Student: The target is the H protein of a eukaryotic glycine cleavage system.

Its sequence is: MLSRVFRSAVRSPALARRSFATKFTPEHEYLIINGNEATVGITDFAQTALGDIVYVDLPSVGQKFAKGESFGSVESVKAASDVYAPASGEVIEVNEVLAASPELVNESPLENGWFMKIKLTNPAETSELLDEAAYQKHCDEADH

The starting design, a minibinder of 64 residues, is: MSEEEEELELMIEKLRVLGRILERAARAVEEDDSPRARRRLRRAREAFRNALIDLIRFLLRRAQ

What is the site like?

Tutor: It lies mostly on strands and partly on loops. The target offers hydrophobic side chains at V54, Y55 and V77, and acidic ones at D52, D57 and E75. The binder faces them with two helices. Every structure and outcome we discuss is predicted, and none rests on a binding measurement. Each variant is compared with the parent, meaning the best design so far.

Student: If we introduce I21V, should we expect the binder to improve?

Tutor: Yes, an improvement is expected, and this variant becomes the parent. On helix 1, I21 rests against the target's Y55 and E75, and valine keeps both partners. It is still branched and hydrophobic, just one carbon smaller. It may fit more comfortably, though the contacts alone don't explain the gain.

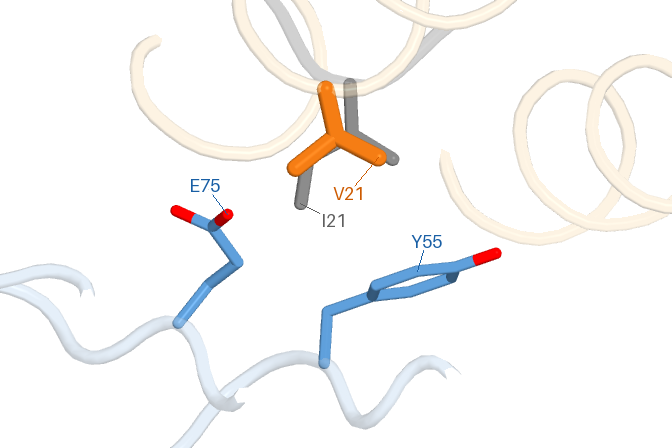
I21V beside the target's Y55 and E75, with the old side chain in gray, the new one in orange and target residues in blue. Each close-up shows one of several predicted models, with close polar atoms joined by dashes; a bond that most other predictions lack is treated as absent in the text.

Student: Is R40E harmful or helpful to the complex?

Tutor: Neither; it is predicted to be roughly neutral, so the parent stays. R40, on helix 2, forms a salt bridge with the target's D57. Glutamate still touches that aspartate, bringing two negative charges together, but it also hydrogen bonds to the target's Y55. The new bond may offset the less favorable charge.

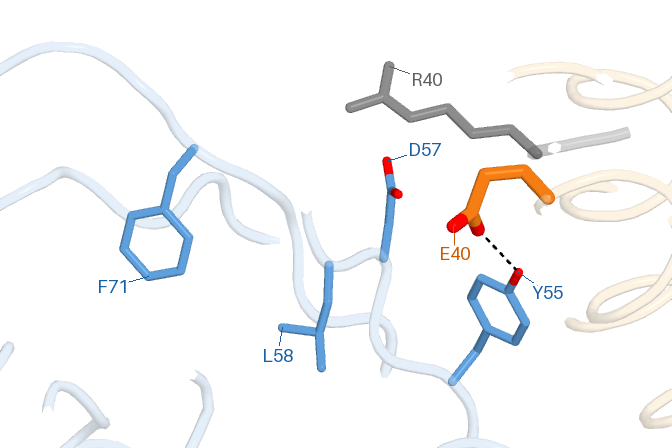
R40E with the target's Y55, D57, L58 and F71.

Student: Can you say whether the binder attaches better after R24W?

Tutor: No, it is predicted to attach far less well, and we keep R24. This helix 1 arginine pairs with the target's E75 in a salt bridge. With tryptophan, the binder has no reliable placement on the target, so there are no new contacts to read. Presumably a bulky, neutral ring is a poor substitute for a flexible positive charge beside an acid.

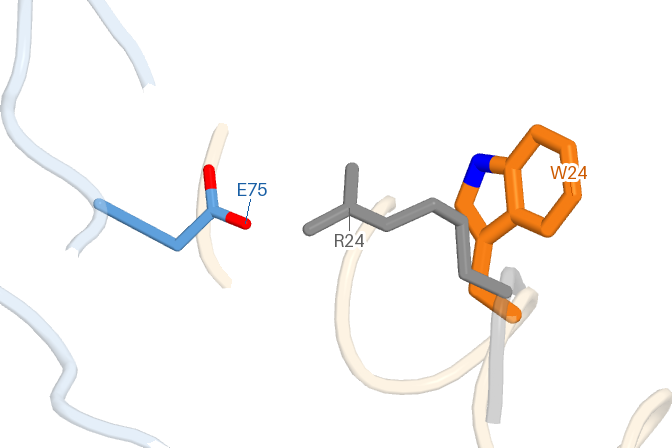
R24W with the target's E75.

Student: Any binding benefit from V17A?

Tutor: Yes, a predicted benefit, and the swap is carried forward. In the parent, V17 on helix 1 sits against the target's V54. Alanine only grazes the target's V54, E75, S76 and V77, but contacts appear elsewhere. The binder's R20 gains a hydrogen bond to the backbone of target V77, while its R36 gains a salt bridge to target D57 and a hydrogen bond to the backbone of target F71. The smaller side chain may let the binder settle so that other residues reach their partners.

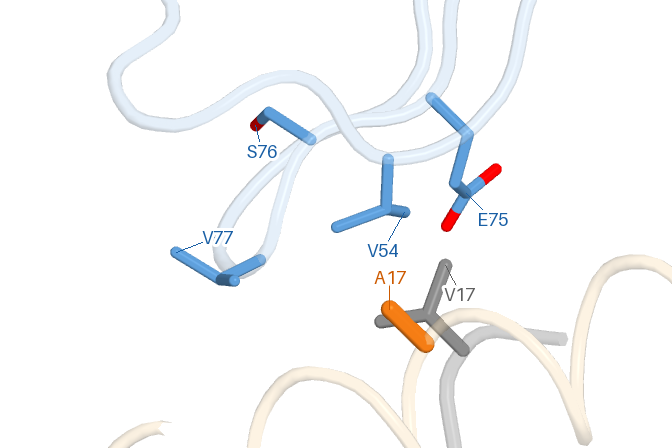
V17A with the target's V54, E75, S76 and V77.

Student: If we introduce K14Y, R43K and A47I together, should we expect an improvement?

Tutor: No, expect a decline, so none is kept. Position 14 on helix 1 still meets the target's V54, and position 47 on helix 2 still meets the target's Y55, both with bulkier side chains. Also on helix 2, position 43 gives up a salt bridge with the target's E96 and merely brushes its Y55 and A99.

Elsewhere, binder A17 now leans on target V54 and V77, and binder R40 pairs with target E75. However, binder L18 leaves target Y55, and binder R20 loses its salt bridge to target E75. The added bulk may shift the interface, but no single swap can be blamed.

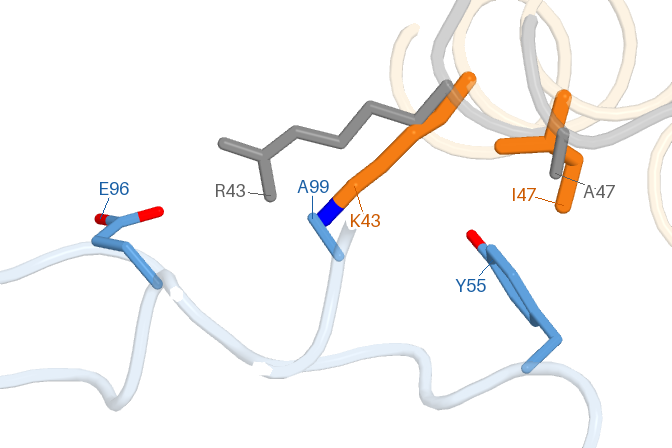
R43K and A47I with the target's Y55, E96 and A99.

Student: Does R20Y harm the complex or help it?

Tutor: It is predicted to harm it, and the parent stands. From helix 1, R20 makes a salt bridge with the target's E75 and hydrogen bonds to the backbone of its S76 and V77. Tyrosine finds no lasting contact. Arginine's tip combines a positive charge with several hydrogen bond donors, which probably explains why it suits this spot better than a ring with one hydroxyl.

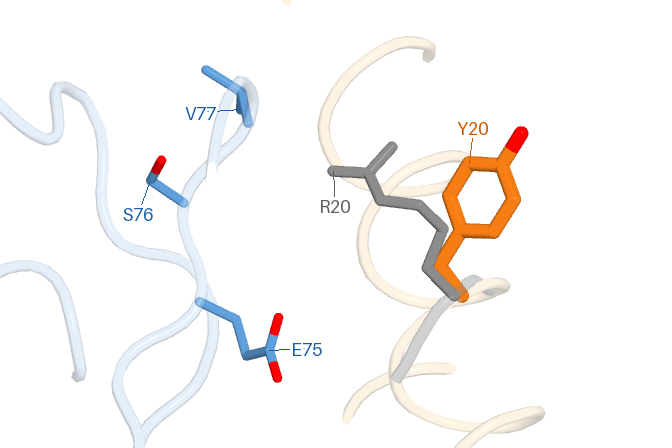
R20Y with the target's E75, S76 and V77.

Student: After A17M, does the binder attach better than before?

Tutor: No, its predicted attachment is much poorer, so A17 remains. Alanine lies just within reach of the target's V54, E75, S76 and V77, whereas the methionine variant yields no trustworthy bound arrangement. Alanine outperforms valine here and methionine falls well below alanine, which suggests there is little room at this position.

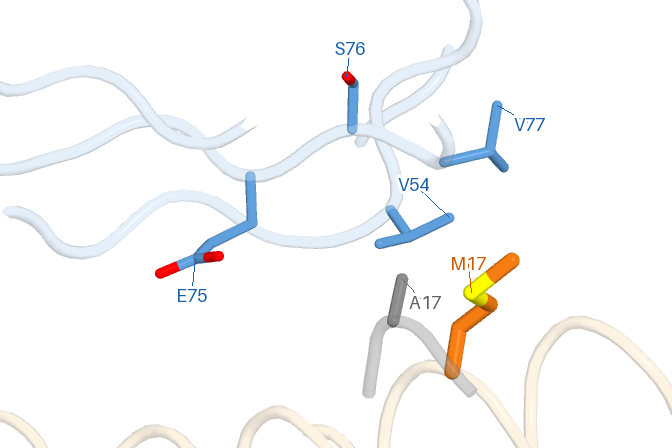
A17M with the target's V54, E75, S76 and V77.

Student: Any binding benefit from combining E13V, L18S and R39H?

Tutor: None. The combination is a large predicted liability and is dropped. In the parent's helix 1, E13 lies against the target's V77, and L18 covers the target's V54 and Y55. On helix 2, R39 hydrogen bonds to the target's S60. How the variant would sit is uncertain. Replacing leucine with small, polar serine could strip away hydrophobic packing, but the three effects aren't separated.

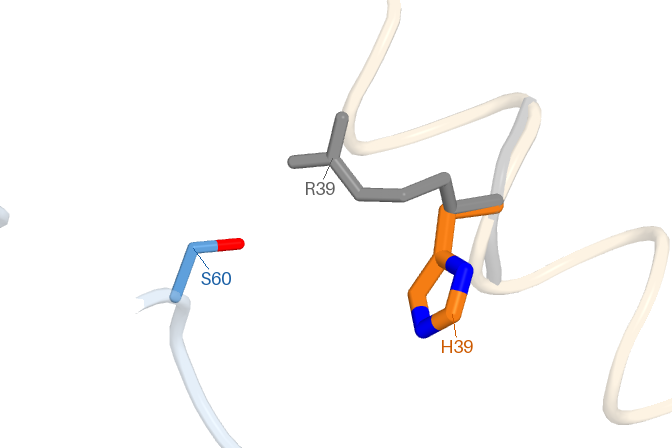
R39H with the target's S60, shown with the variant laid onto the parent's pose.

Student: If we introduce R16A, R40K and R43K, should we expect the binder to improve?

Tutor: Yes, expect an improvement, and all three pass into the parent. Position 16 on helix 1 has no persistent target contact before or after. On helix 2, R40 in this parent only touches the target's D57, while K40 adds a salt bridge to it. K43 preserves the salt bridge with the target's E96. The binder's A44 gains a backbone hydrogen bond with target Y55, and its R36 loses the links to target D57 and F71.

Lysine keeps the positive charge on a shorter side chain, which may fit this acidic surface well. Still, the credit belongs to the set, and R43K also appears in the earlier combination that declines.

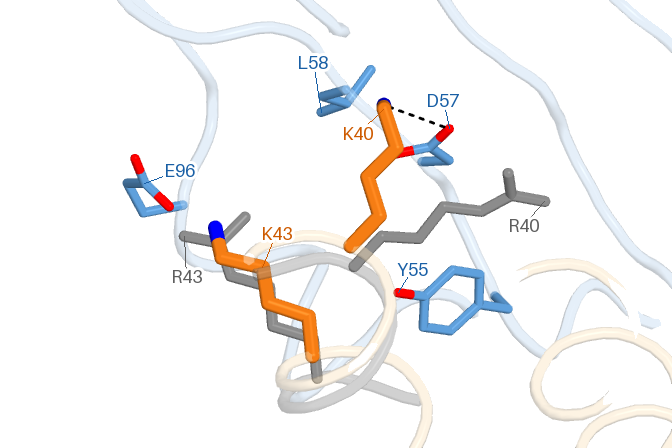
R40K and R43K with the target's Y55, D57, L58 and E96.

Student: Is L10F harmful or helpful to the complex?

Tutor: Helpful, by prediction, and this variant is the new parent. L10 on helix 1 scarcely reaches the target's D52. Phenylalanine lies against that residue and also the target's V54 and V77. Its broad ring probably covers hydrophobic surface that leucine leaves open.

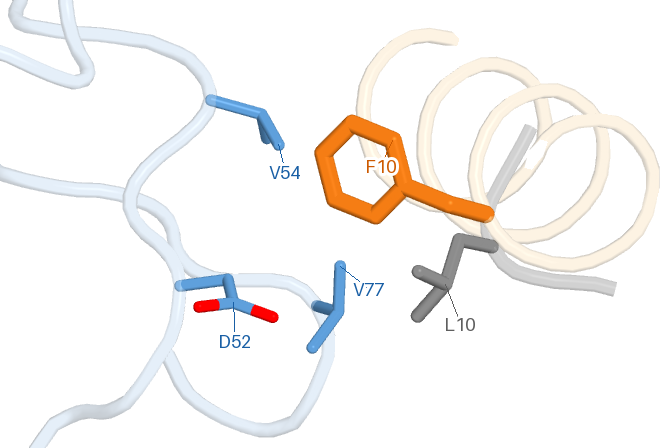
L10F with the target's D52, V54 and V77.

Student: Would you say the binder attaches better after R39E?

Tutor: No, it is expected to attach about as before, so R39 stays. The arginine's hydrogen bond to the target's S60 disappears, and glutamate picks up no stable partner. Since even a charge reversal makes little difference, that bond seems to contribute little.

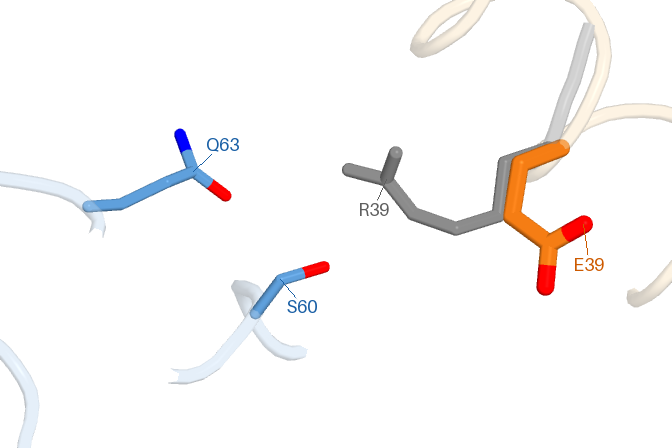
R39E with the target's S60 and Q63.

Student: Any binding benefit from M1P?

Tutor: No benefit and no harm are predicted, and the parent is unchanged. This is the binder's first residue, in a loop, and neither side chain engages the target. Proline restricts the backbone, but that probably matters little at the end of a chain.

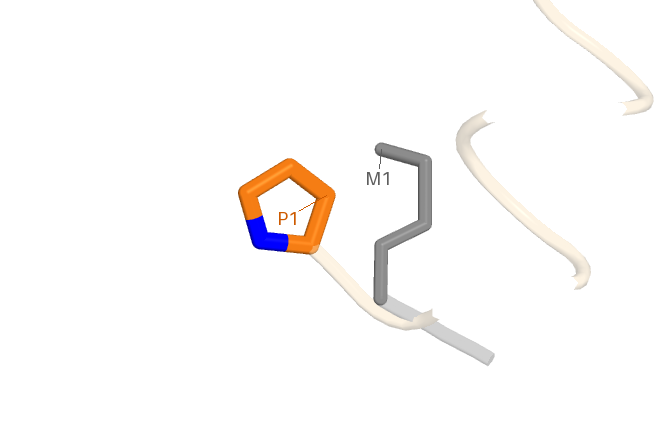
M1P, with no target residue near enough to be drawn.

Student: If we make E31R, P35A and A63G together, should we expect a better binder?

Tutor: No, expect no meaningful change, and none is adopted. Position 31 is on helix 1, and positions 35 and 63 are on helix 2. None holds a contact with the target in either design. The swaps alter charge and backbone flexibility, apparently without a net effect on the interface.

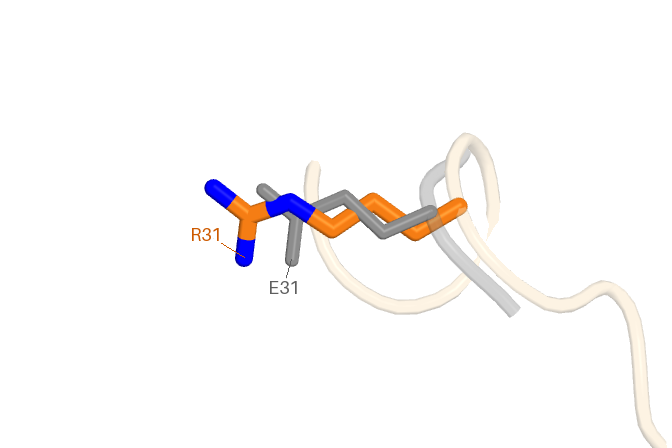
E31R, with no target residue close enough to show.

Student: Is E4A harmful or helpful?

Tutor: Neither; the prediction is roughly neutral, and E4 is retained. It sits early in helix 1, where neither glutamate nor alanine has a regular target partner. Both suit a helix, so losing the charge plausibly changes little.

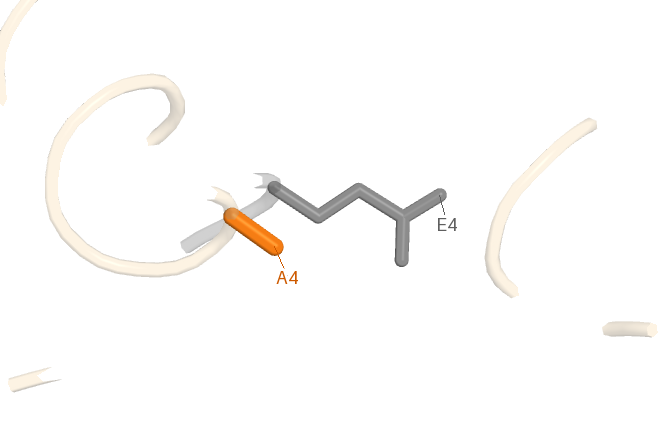
E4A, with no target residue within drawing range.

Student: Does the binder hold the target better after S34T?

Tutor: No, its modelled hold is about the same, so we stay with the parent. S34 is in the loop between the binder's helices. Threonine keeps the hydroxyl and adds a methyl group, but like serine it makes no sustained contact with the target.

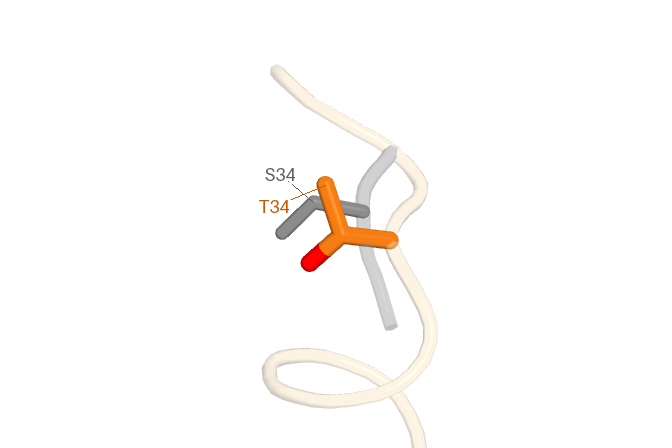
S34T, with no target residue near enough to appear.

Student: Any binding benefit from L22K?

Tutor: No predicted benefit, and no harm either, so L22 stays. Although it follows V21 on helix 1, neither leucine nor lysine here keeps contact with the target. Consecutive helix residues point in different directions, which may be why a new charge is tolerated so near an interface position.

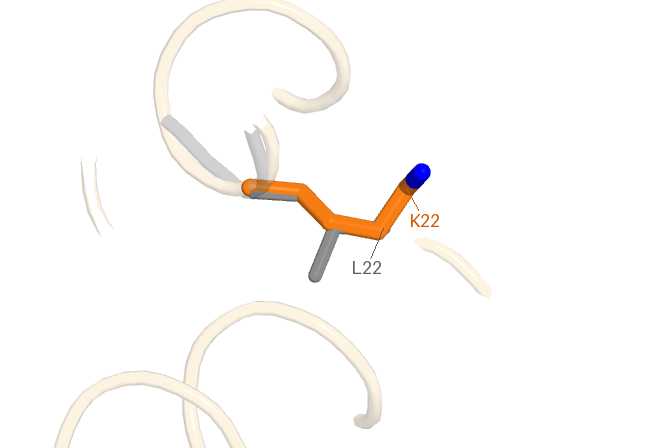
L22K, with no target residue close enough to be drawn.

Student: If we introduce A44L, should we expect the binder to improve?

Tutor: No, expect a steep decline, and A44 is kept. This helix 2 alanine has a backbone hydrogen bond with the target's Y55, and leucine presses against that tyrosine instead. Meanwhile, the binder's F10 and E13 come off target V77, and its L18 comes off target Y55. The larger side chain seems to act as a wedge, making a local contact at the expense of packing along helix 1.

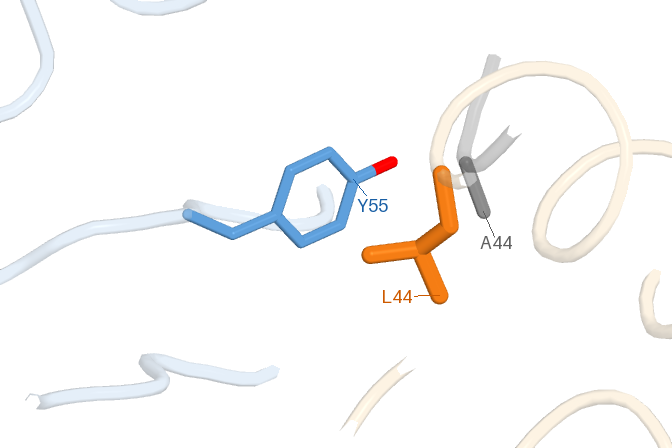
A44L with the target's Y55.

Student: Which design is best overall?

Tutor: The one carrying L10F, R16A, V17A, I21V, R40K and R43K. It is predicted to be far better than the start, and its interface is modelled with confidence.

Its sequence is: MSEEEEELEFMIEKLAALGRVLERAARAVEEDDSPRARRKLRKAREAFRNALIDLIRFLLRRAQ

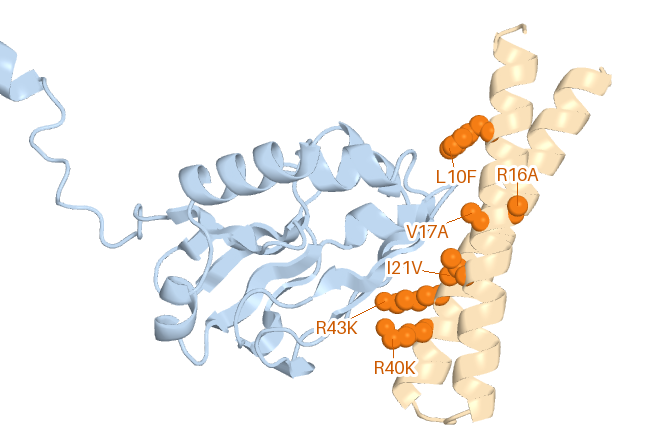
The whole final complex, with the target in pale blue, the binder in pale orange and the side chains that differ from the start as orange spheres.

Student: So what does this target want from a binder?

Tutor: The predictions favor well-fitted hydrophobic cover over the target's V54, Y55 and V77. On the binder, that means an aromatic ring at 10, leucine at 18 and a compact valine at 21, with further packing from E13, K14 and A47. They also favor positive charges facing the target's acids, especially binder R20 and R24 near target E75. Binder K40 pairs with target D57, though the case for that charge is weaker, since glutamate there is roughly neutral in an earlier parent.

They favor alanine at binder positions 17 and 44, where space appears tight. Avoid large side chains at those two positions, and avoid trading R20 or R24 for aromatics. The variants that change only residues away from the interface bring no predicted gain.